# Substitutions in a minibinder against a GntR-type protein

The starting design was a 74-residue helical minibinder, modelled against an HTH gntR-type domain-containing protein from Pseudomonadota.

Target sequence: MAGNRATKILSVKDQIAEQLRSDIISGEMPPQTKLNEKELAERFGLSRGPIRDVILQLTKEGLLISRNNCGASVNSVLEPKLQRLMIKLRRSIEEYAITELNGNLTEQNIAELEGILASLEDALDREDYTEVTKIDISFHQYLIYQAGGEELVNIWYPYVMRMRLNYKRITSSSECVNEHRAILEALKAQDSAAAVKAVKHNIK

Starting binder: SEDDLDLLTPEEKAEIERMADEFIEKKRAGLMTIDEALKRLRAKGFKYPKAARGYFMLYALRRVGWGEFFWLIR

Predicted starting complex, target first:
Amino acid sequence: MAGNRATKILSVKDQIAEQLRSDIISGEMPPQTKLNEKELAERFGLSRGPIRDVILQLTKEGLLISRNNCGASVNSVLEPKLQRLMIKLRRSIEEYAITELNGNLTEQNIAELEGILASLEDALDREDYTEVTKIDISFHQYLIYQAGGEELVNIWYPYVMRMRLNYKRITSSSECVNEHRAILEALKAQDSAAAVKAVKHNIK
Amino acid sequence: SEDDLDLLTPEEKAEIERMADEFIEKKRAGLMTIDEALKRLRAKGFKYPKAARGYFMLYALRRVGWGEFFWLIR
């Protein structure tokens, strides 16, 4: 009922977590950036417990690496060979999802995906690249969830997070929208080969 | 709890935002430190000082992003 209110009226702790996540995945907070647990707690007027909880949560998400008694740092960028392996693995997972969804998307699923694409276009028009990154991830996450539920999301999500630390800013709004549109249109047409090709093209 | 942002009225939030914007401008100009800004915030006498401090910091963070935020608070 008060969903929008809940997203705006979070504890300081919860809002710090959301801000950290957003800044890390958008590249505003680059790899190896250090977070001092004691300093953050002192500046925000919080005890160390809530800050430690934020750090733990983001460490479990693959975004941070915990450091004893000092806080944490943003995880390092993967070596190029390992990054290429992760791209192949992510492509394999998403190809599985695309194949499972072909012919099985409901009208409601399509409407939700259309809404995500509209949001992506709007964020690109506003040049809100942090939001673009979040929406881009949410498009793929929606497909993963529909194909394999929370279990598949939990397997897939750390790959996406670690790959995002190799930051790339999207600068062509039409190309970005077109790549995601190609995936959705192939799924609507029940063209499995086209859908797989489109998703692999988008994951790079 | 005392750091719950719901404890702040819209009027209090607006005043905290004004104070944070002033701090950001003056810190960039070398005219105010974070410790001076926090002293001014306490002197304002907000009913829930922990919530006010949390809101001040969260607002500043959202305004400038993590990179500049760390510099602002040091």

The binder's third and fourth helices formed most of the interface. Its Met57 and Phe69 rested on target Phe44, while its Trp66 and Phe70 covered a hydrophobic patch around target Leu35. Binder Ile34, Asp35, Arg53 and Ile73 surrounded target Arg43, and the binder's N-terminal loop lay against target Ile9 and Val12.

All structures and binding outcomes here are computational estimates, and none has been measured.

## Round 1: M57H/R74Q

Following M57H/R74Q, the binder was predicted to bind more weakly. Met57 had lain against target Arg43 and Phe44, and the terminal Arg74 had formed a salt bridge with target Glu39. The variant could not be placed reliably, and the two effects could not be separated. The starting design remained the current lead.

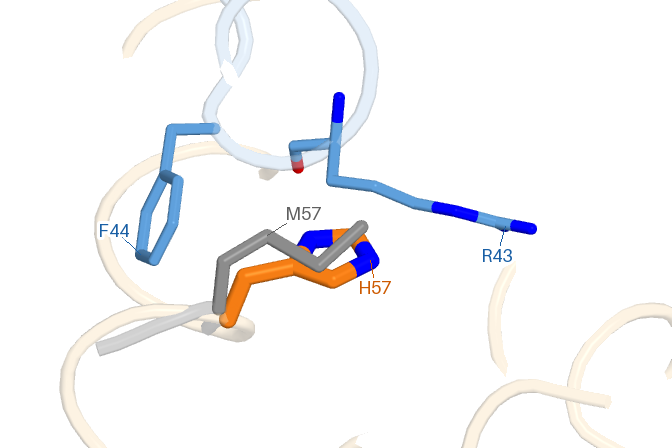
M57H beside target Arg43 and Phe44, with the old side chain gray, the new one orange and target residues blue. The close-ups each come from a single predicted structure, whose polar contacts are dashed; the discussion ignores those that don't recur across predictions.

## Round 2: L5D

For L5D, predicted binding was lower. Leu5, in the N-terminal loop, had leaned on target Val12. No dependable pose emerged, but a charged aspartate is plausibly a poor partner for valine.

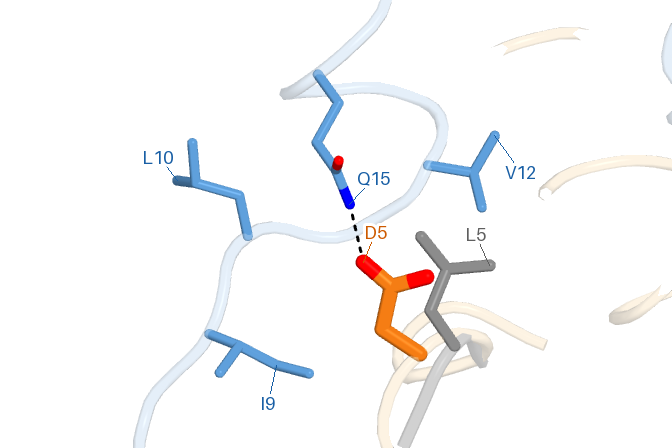
L5D with target Ile9, Leu10, Val12 and Gln15.

## Round 3: M57F

In silico, the M57F variant's affinity declined relative to the current lead. Its placement was uncertain, though a rigid ring on helix 3 may fit against target Arg43 and Phe44 less easily than flexible methionine.

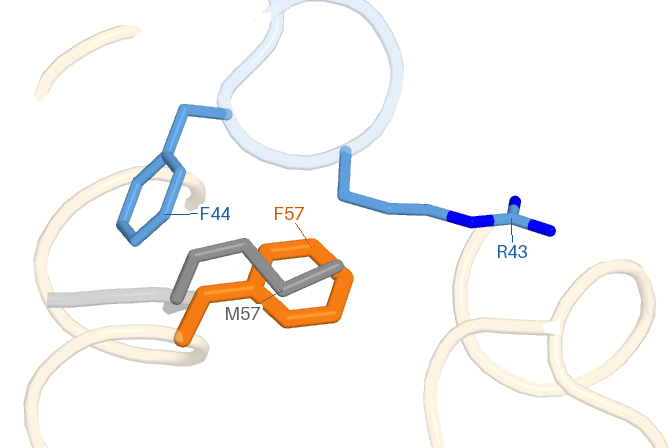
M57F beside target Arg43 and Phe44.

## Round 4: L58F/R62Q

Once L58F/R62Q was introduced, the design became a weaker binder in the model. On helix 3, Leu58 had touched target Gln15 and Arg62 had hydrogen-bonded to it. Added bulk or a shorter polar side chain could be responsible, but there was no trustworthy pose to consult.

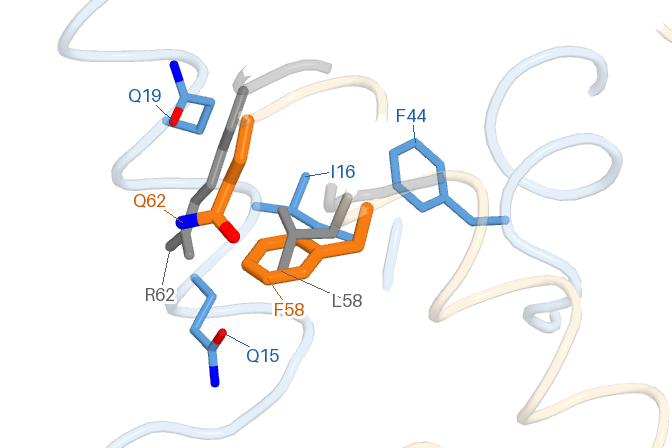
L58F/R62Q with target Gln15, Ile16, Gln19 and Phe44.

## Round 5: M57Q

With M57Q, engagement with the target was expected to be impaired. The model settled on no clear arrangement. Glutamine is flexible and close to methionine in size, so the site beside target Arg43 and Phe44 probably needs nonpolar character as well as shape.

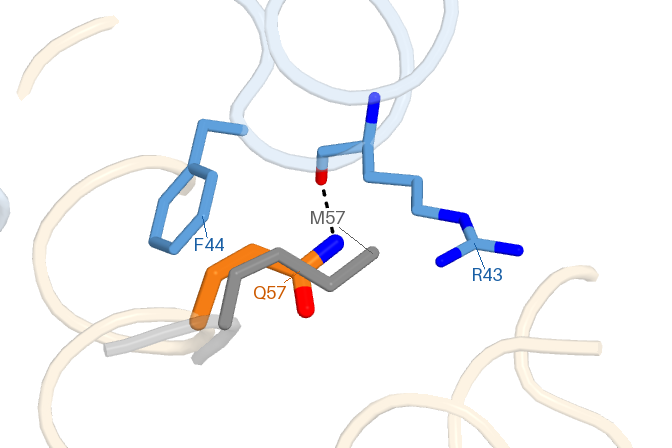
M57Q beside target Arg43 and Phe44.

## Round 6: G54R

Following G54R, the binder was predicted to bind far more strongly. Gly54, on helix 3, had only grazed target Val12 and Phe44. Arginine reached target Leu46 and hydrogen-bonded to the backbone of target Gly45, apparently spanning a gap that glycine left open.

Elsewhere, binder Glu2 gained contact with target Leu46 and hydrogen bonds to target Ser47, while binder Asp6 and Arg74 eased away from target Ile9 and Glu39, respectively. This variant became the current lead.

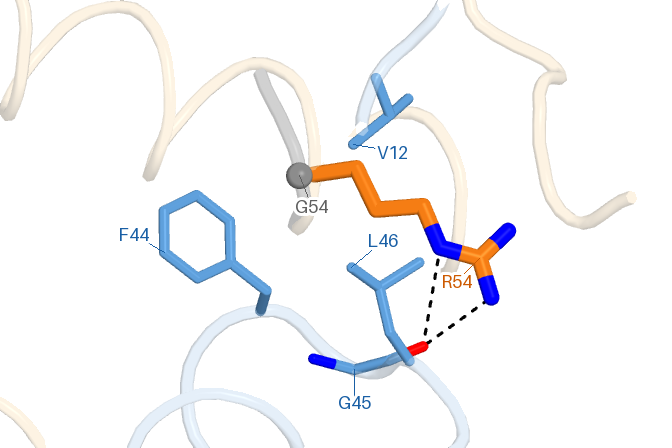
G54R with target Val12, Phe44, Gly45 and Leu46.

## Round 7: R74Q

For R74Q, computed binding was lower. In the current lead, Arg74 only brushed target Glu39 and Arg43, whereas glutamine hydrogen-bonded to that glutamate. The contacts did not explain the decline, although losing a positive charge near an acidic residue may have mattered. Arg74 stayed.

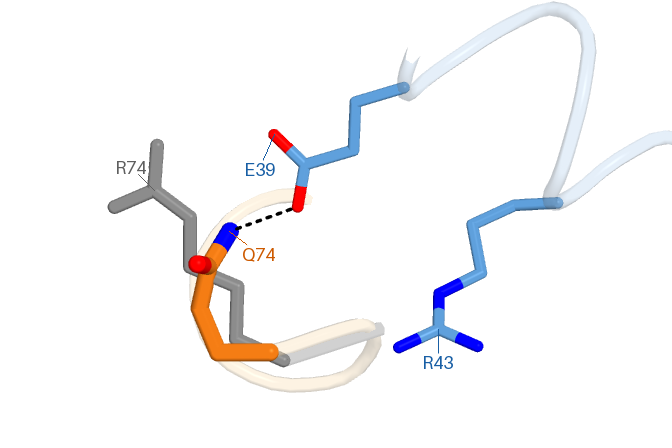
R74Q near target Glu39 and Arg43.

## Round 8: G67S

In silico, the G67S variant's affinity improved over the current lead. Glycine and serine both made only glancing contact with target Glu28 from helix 4, so the cause was unclear. Serine may steady the helix or offer a useful hydroxyl. G67S was carried forward alongside G54R.

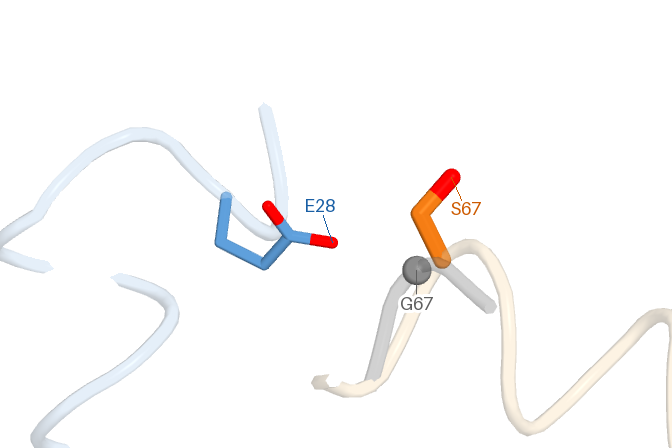
G67S beside target Glu28.

## Round 9: E2D

Once E2D was introduced, the design became a much weaker binder in the model. Glu2, in the N-terminal loop, had contacted target Leu46 and hydrogen-bonded to both the backbone and side chain of target Ser47. Aspartate, one carbon shorter, merely skimmed target Val12, suggesting that charge alone could not make up for reach. Binder Asp3, Ile34 and Arg53 also lost contacts, and Glu2 was kept.

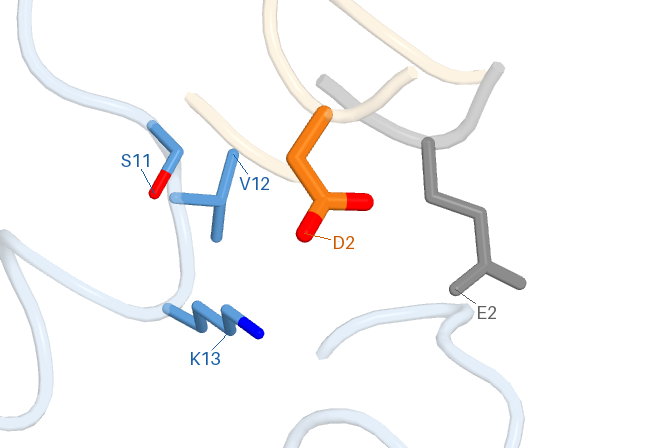
E2D with target Ser11, Val12 and Lys13, the old binder laid onto the new pose.

## Round 10: D35A

With D35A, engagement was expected to be severely impaired. Asp35, on helix 2, had formed a salt bridge with target Arg43, while alanine made no lasting contact. Losing that charge pair was the likely cause, and the current lead stood.

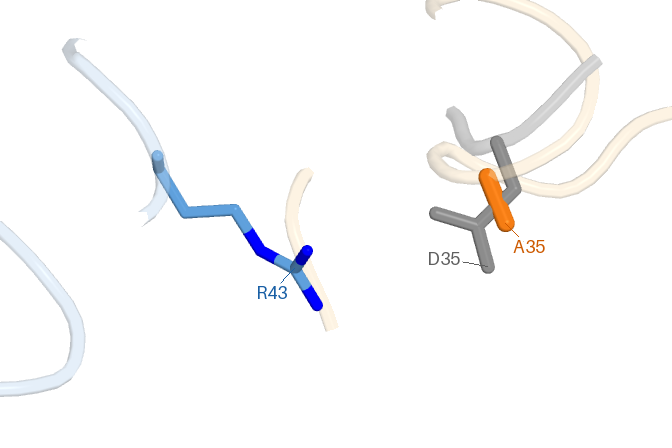
D35A beside target Arg43.

## Round 11: M57F

Following M57F, now on top of G54R/G67S, the binder was predicted to bind far more weakly. Again no reliable pose emerged. The gains elsewhere apparently did not make a ring acceptable where methionine met target Arg43 and Phe44.

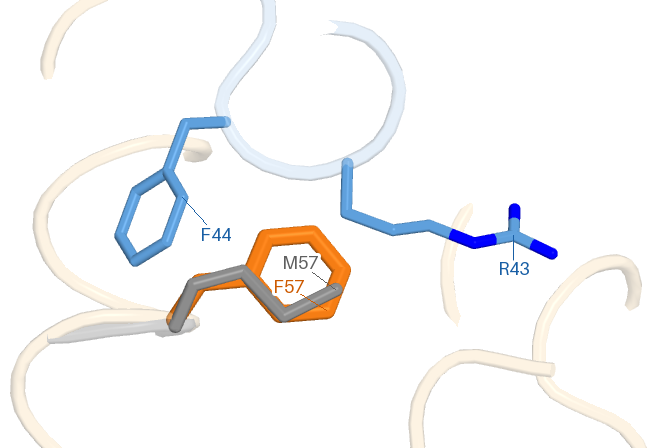
M57F with target Arg43 and Phe44.

## Round 12: L7E/L61A

For L7E/L61A, predicted binding was higher. Loop position 7 had no persistent target contact as either residue. On helix 3, Leu61 had pressed against target Gln19, which alanine scarcely reached.

The backbone of binder Leu58 now hydrogen-bonded to that glutamine, and binder Arg54 gained contact with target Val12 and a hydrogen bond to the backbone of target Phe44. Binder Glu2 and Asp3 lost hydrogen bonds to the target backbone. The smaller alanine may have let helix 3 settle closer, but neither substitution was tested alone. Both entered the current lead.

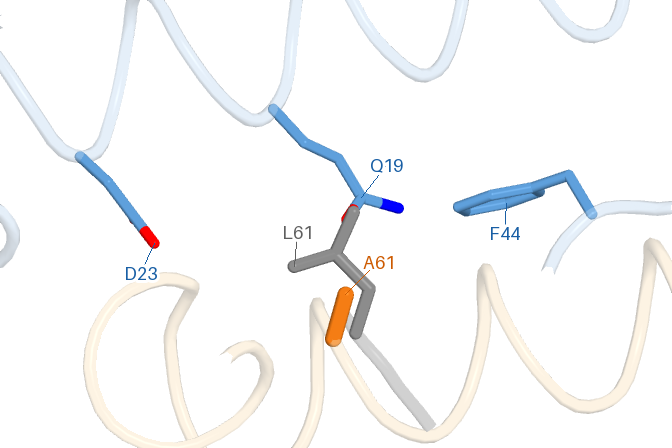
L61A with target Gln19, Asp23 and Phe44.

## Round 13: R53Q

In silico, the R53Q variant's affinity was on par with the current lead. Arg53, on helix 3, had hydrogen-bonded to the backbones of target Glu42 and Arg43. Glutamine kept the latter bond, which seemed sufficient. The substitution was not carried forward.

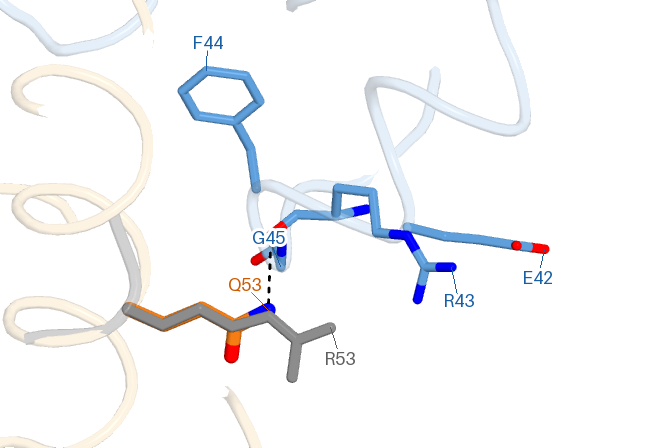
R53Q with target Glu42, Arg43, Phe44 and Gly45.

## Round 14: D6A

Once D6A was introduced, modelled binding became neither tighter nor weaker. Asp6, in the N-terminal loop, rested on target Ile9 in the current lead, and alanine kept only a trace of that contact. It probably contributed little, and the lead was unchanged.

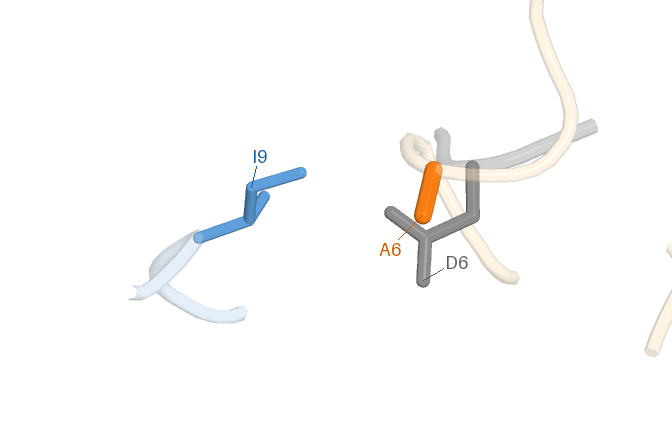
D6A beside target Ile9.

## Round 15: D35K/R53Y

With D35K/R53Y, engagement was expected to be greatly impaired. Lysine put a positive charge where Asp35 had paired with target Arg43, and tyrosine replaced an arginine that bonded to the target backbone. The pose was unresolved. Round 10 suggests that losing Asp35 could suffice, leaving tyrosine's share unknown.

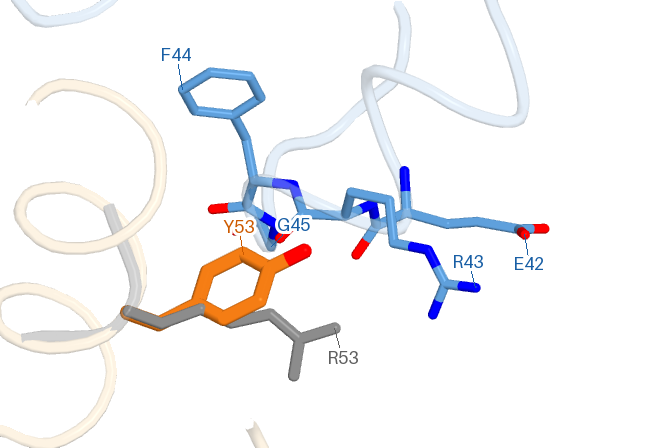
R53Y with target Glu42 through Gly45, the variant laid onto the earlier design's pose.

## Round 16: D6H

Following D6H, the binder was predicted to bind about as strongly as before. Histidine gave up the contact with target Ile9, while binder Asp3 regained a hydrogen bond to the backbone of target Val12. Position 6 again looked tolerant, and the current lead kept aspartate.

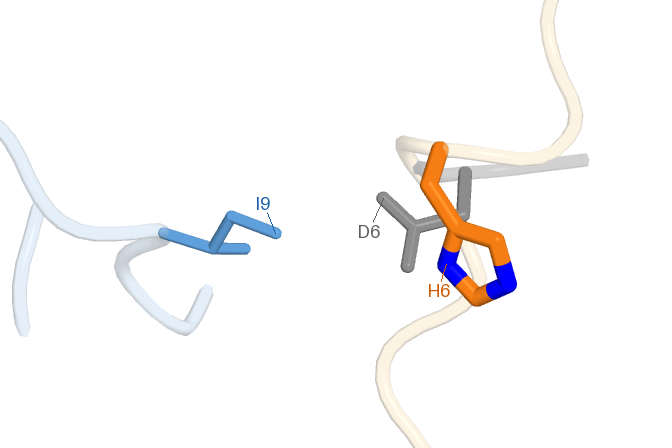
D6H beside target Ile9.

## Round 17: R53E

For R53E, computed binding was far lower, and the substitution was dropped. No convincing pose was found. Unlike arginine and glutamine, a charged glutamate side chain cannot donate hydrogen bonds, so it probably suits the backbone carbonyls of target Glu42 and Arg43 poorly.

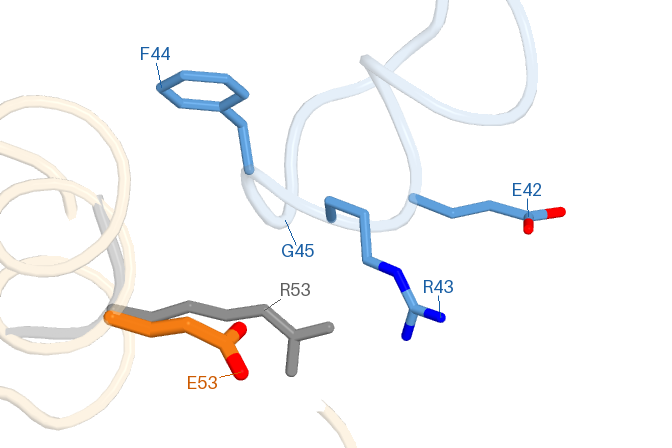
R53E with target Glu42 through Gly45, the variant laid onto the earlier design's pose.

## The final design: L7E/G54R/L61A/G67S

The best design overall came from round 12, with a confidently modelled interface and far stronger predicted binding than the start. In its modelled complex, binder Ser67 hydrogen-bonded to the backbone of target Glu28, a possible explanation for round 8.

Final binder: SEDDLDELTPEEKAEIERMADEFIEKKRAGLMTIDEALKRLRAKGFKYPKAARRYFMLYAARRVGWSEFFWLIR

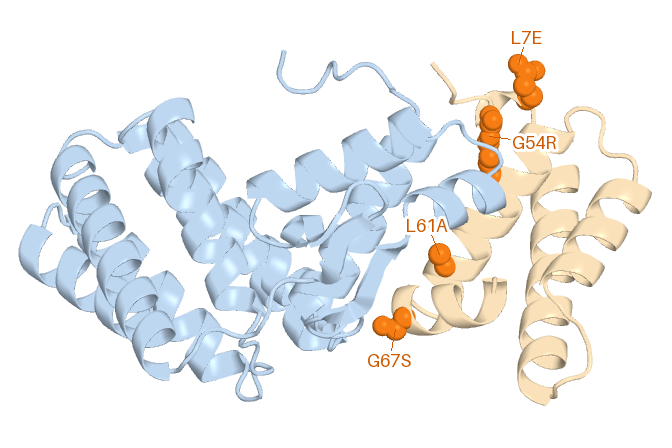
The final complex, with the target pale blue, the binder pale orange and side chains that differ from the start as orange spheres.

## What this target wants

The predictions favor a binder that grips the target from Glu42 to Leu46. That means aspartate at binder position 35 to pair with target Arg43, a hydrogen-bond donor such as arginine or glutamine at 53, arginine at 54 to reach the target backbone, and flexible, nonpolar methionine at 57. Binder Trp66, Phe69 and Phe70 covered the neighbouring hydrophobic surface, though none was varied.

They also favor the binder's long Glu2, nonpolar Leu5, small polar Ser67 and positive Arg74, with Glu7 and Ala61 supported only as a pair. Position 6 appears to have room for variation. The changes to avoid, by these predictions, are removing the acid at 35, adding one at 5 or 53, shortening Glu2, putting a ring or polar group at 57, and the L58F/R62Q combination.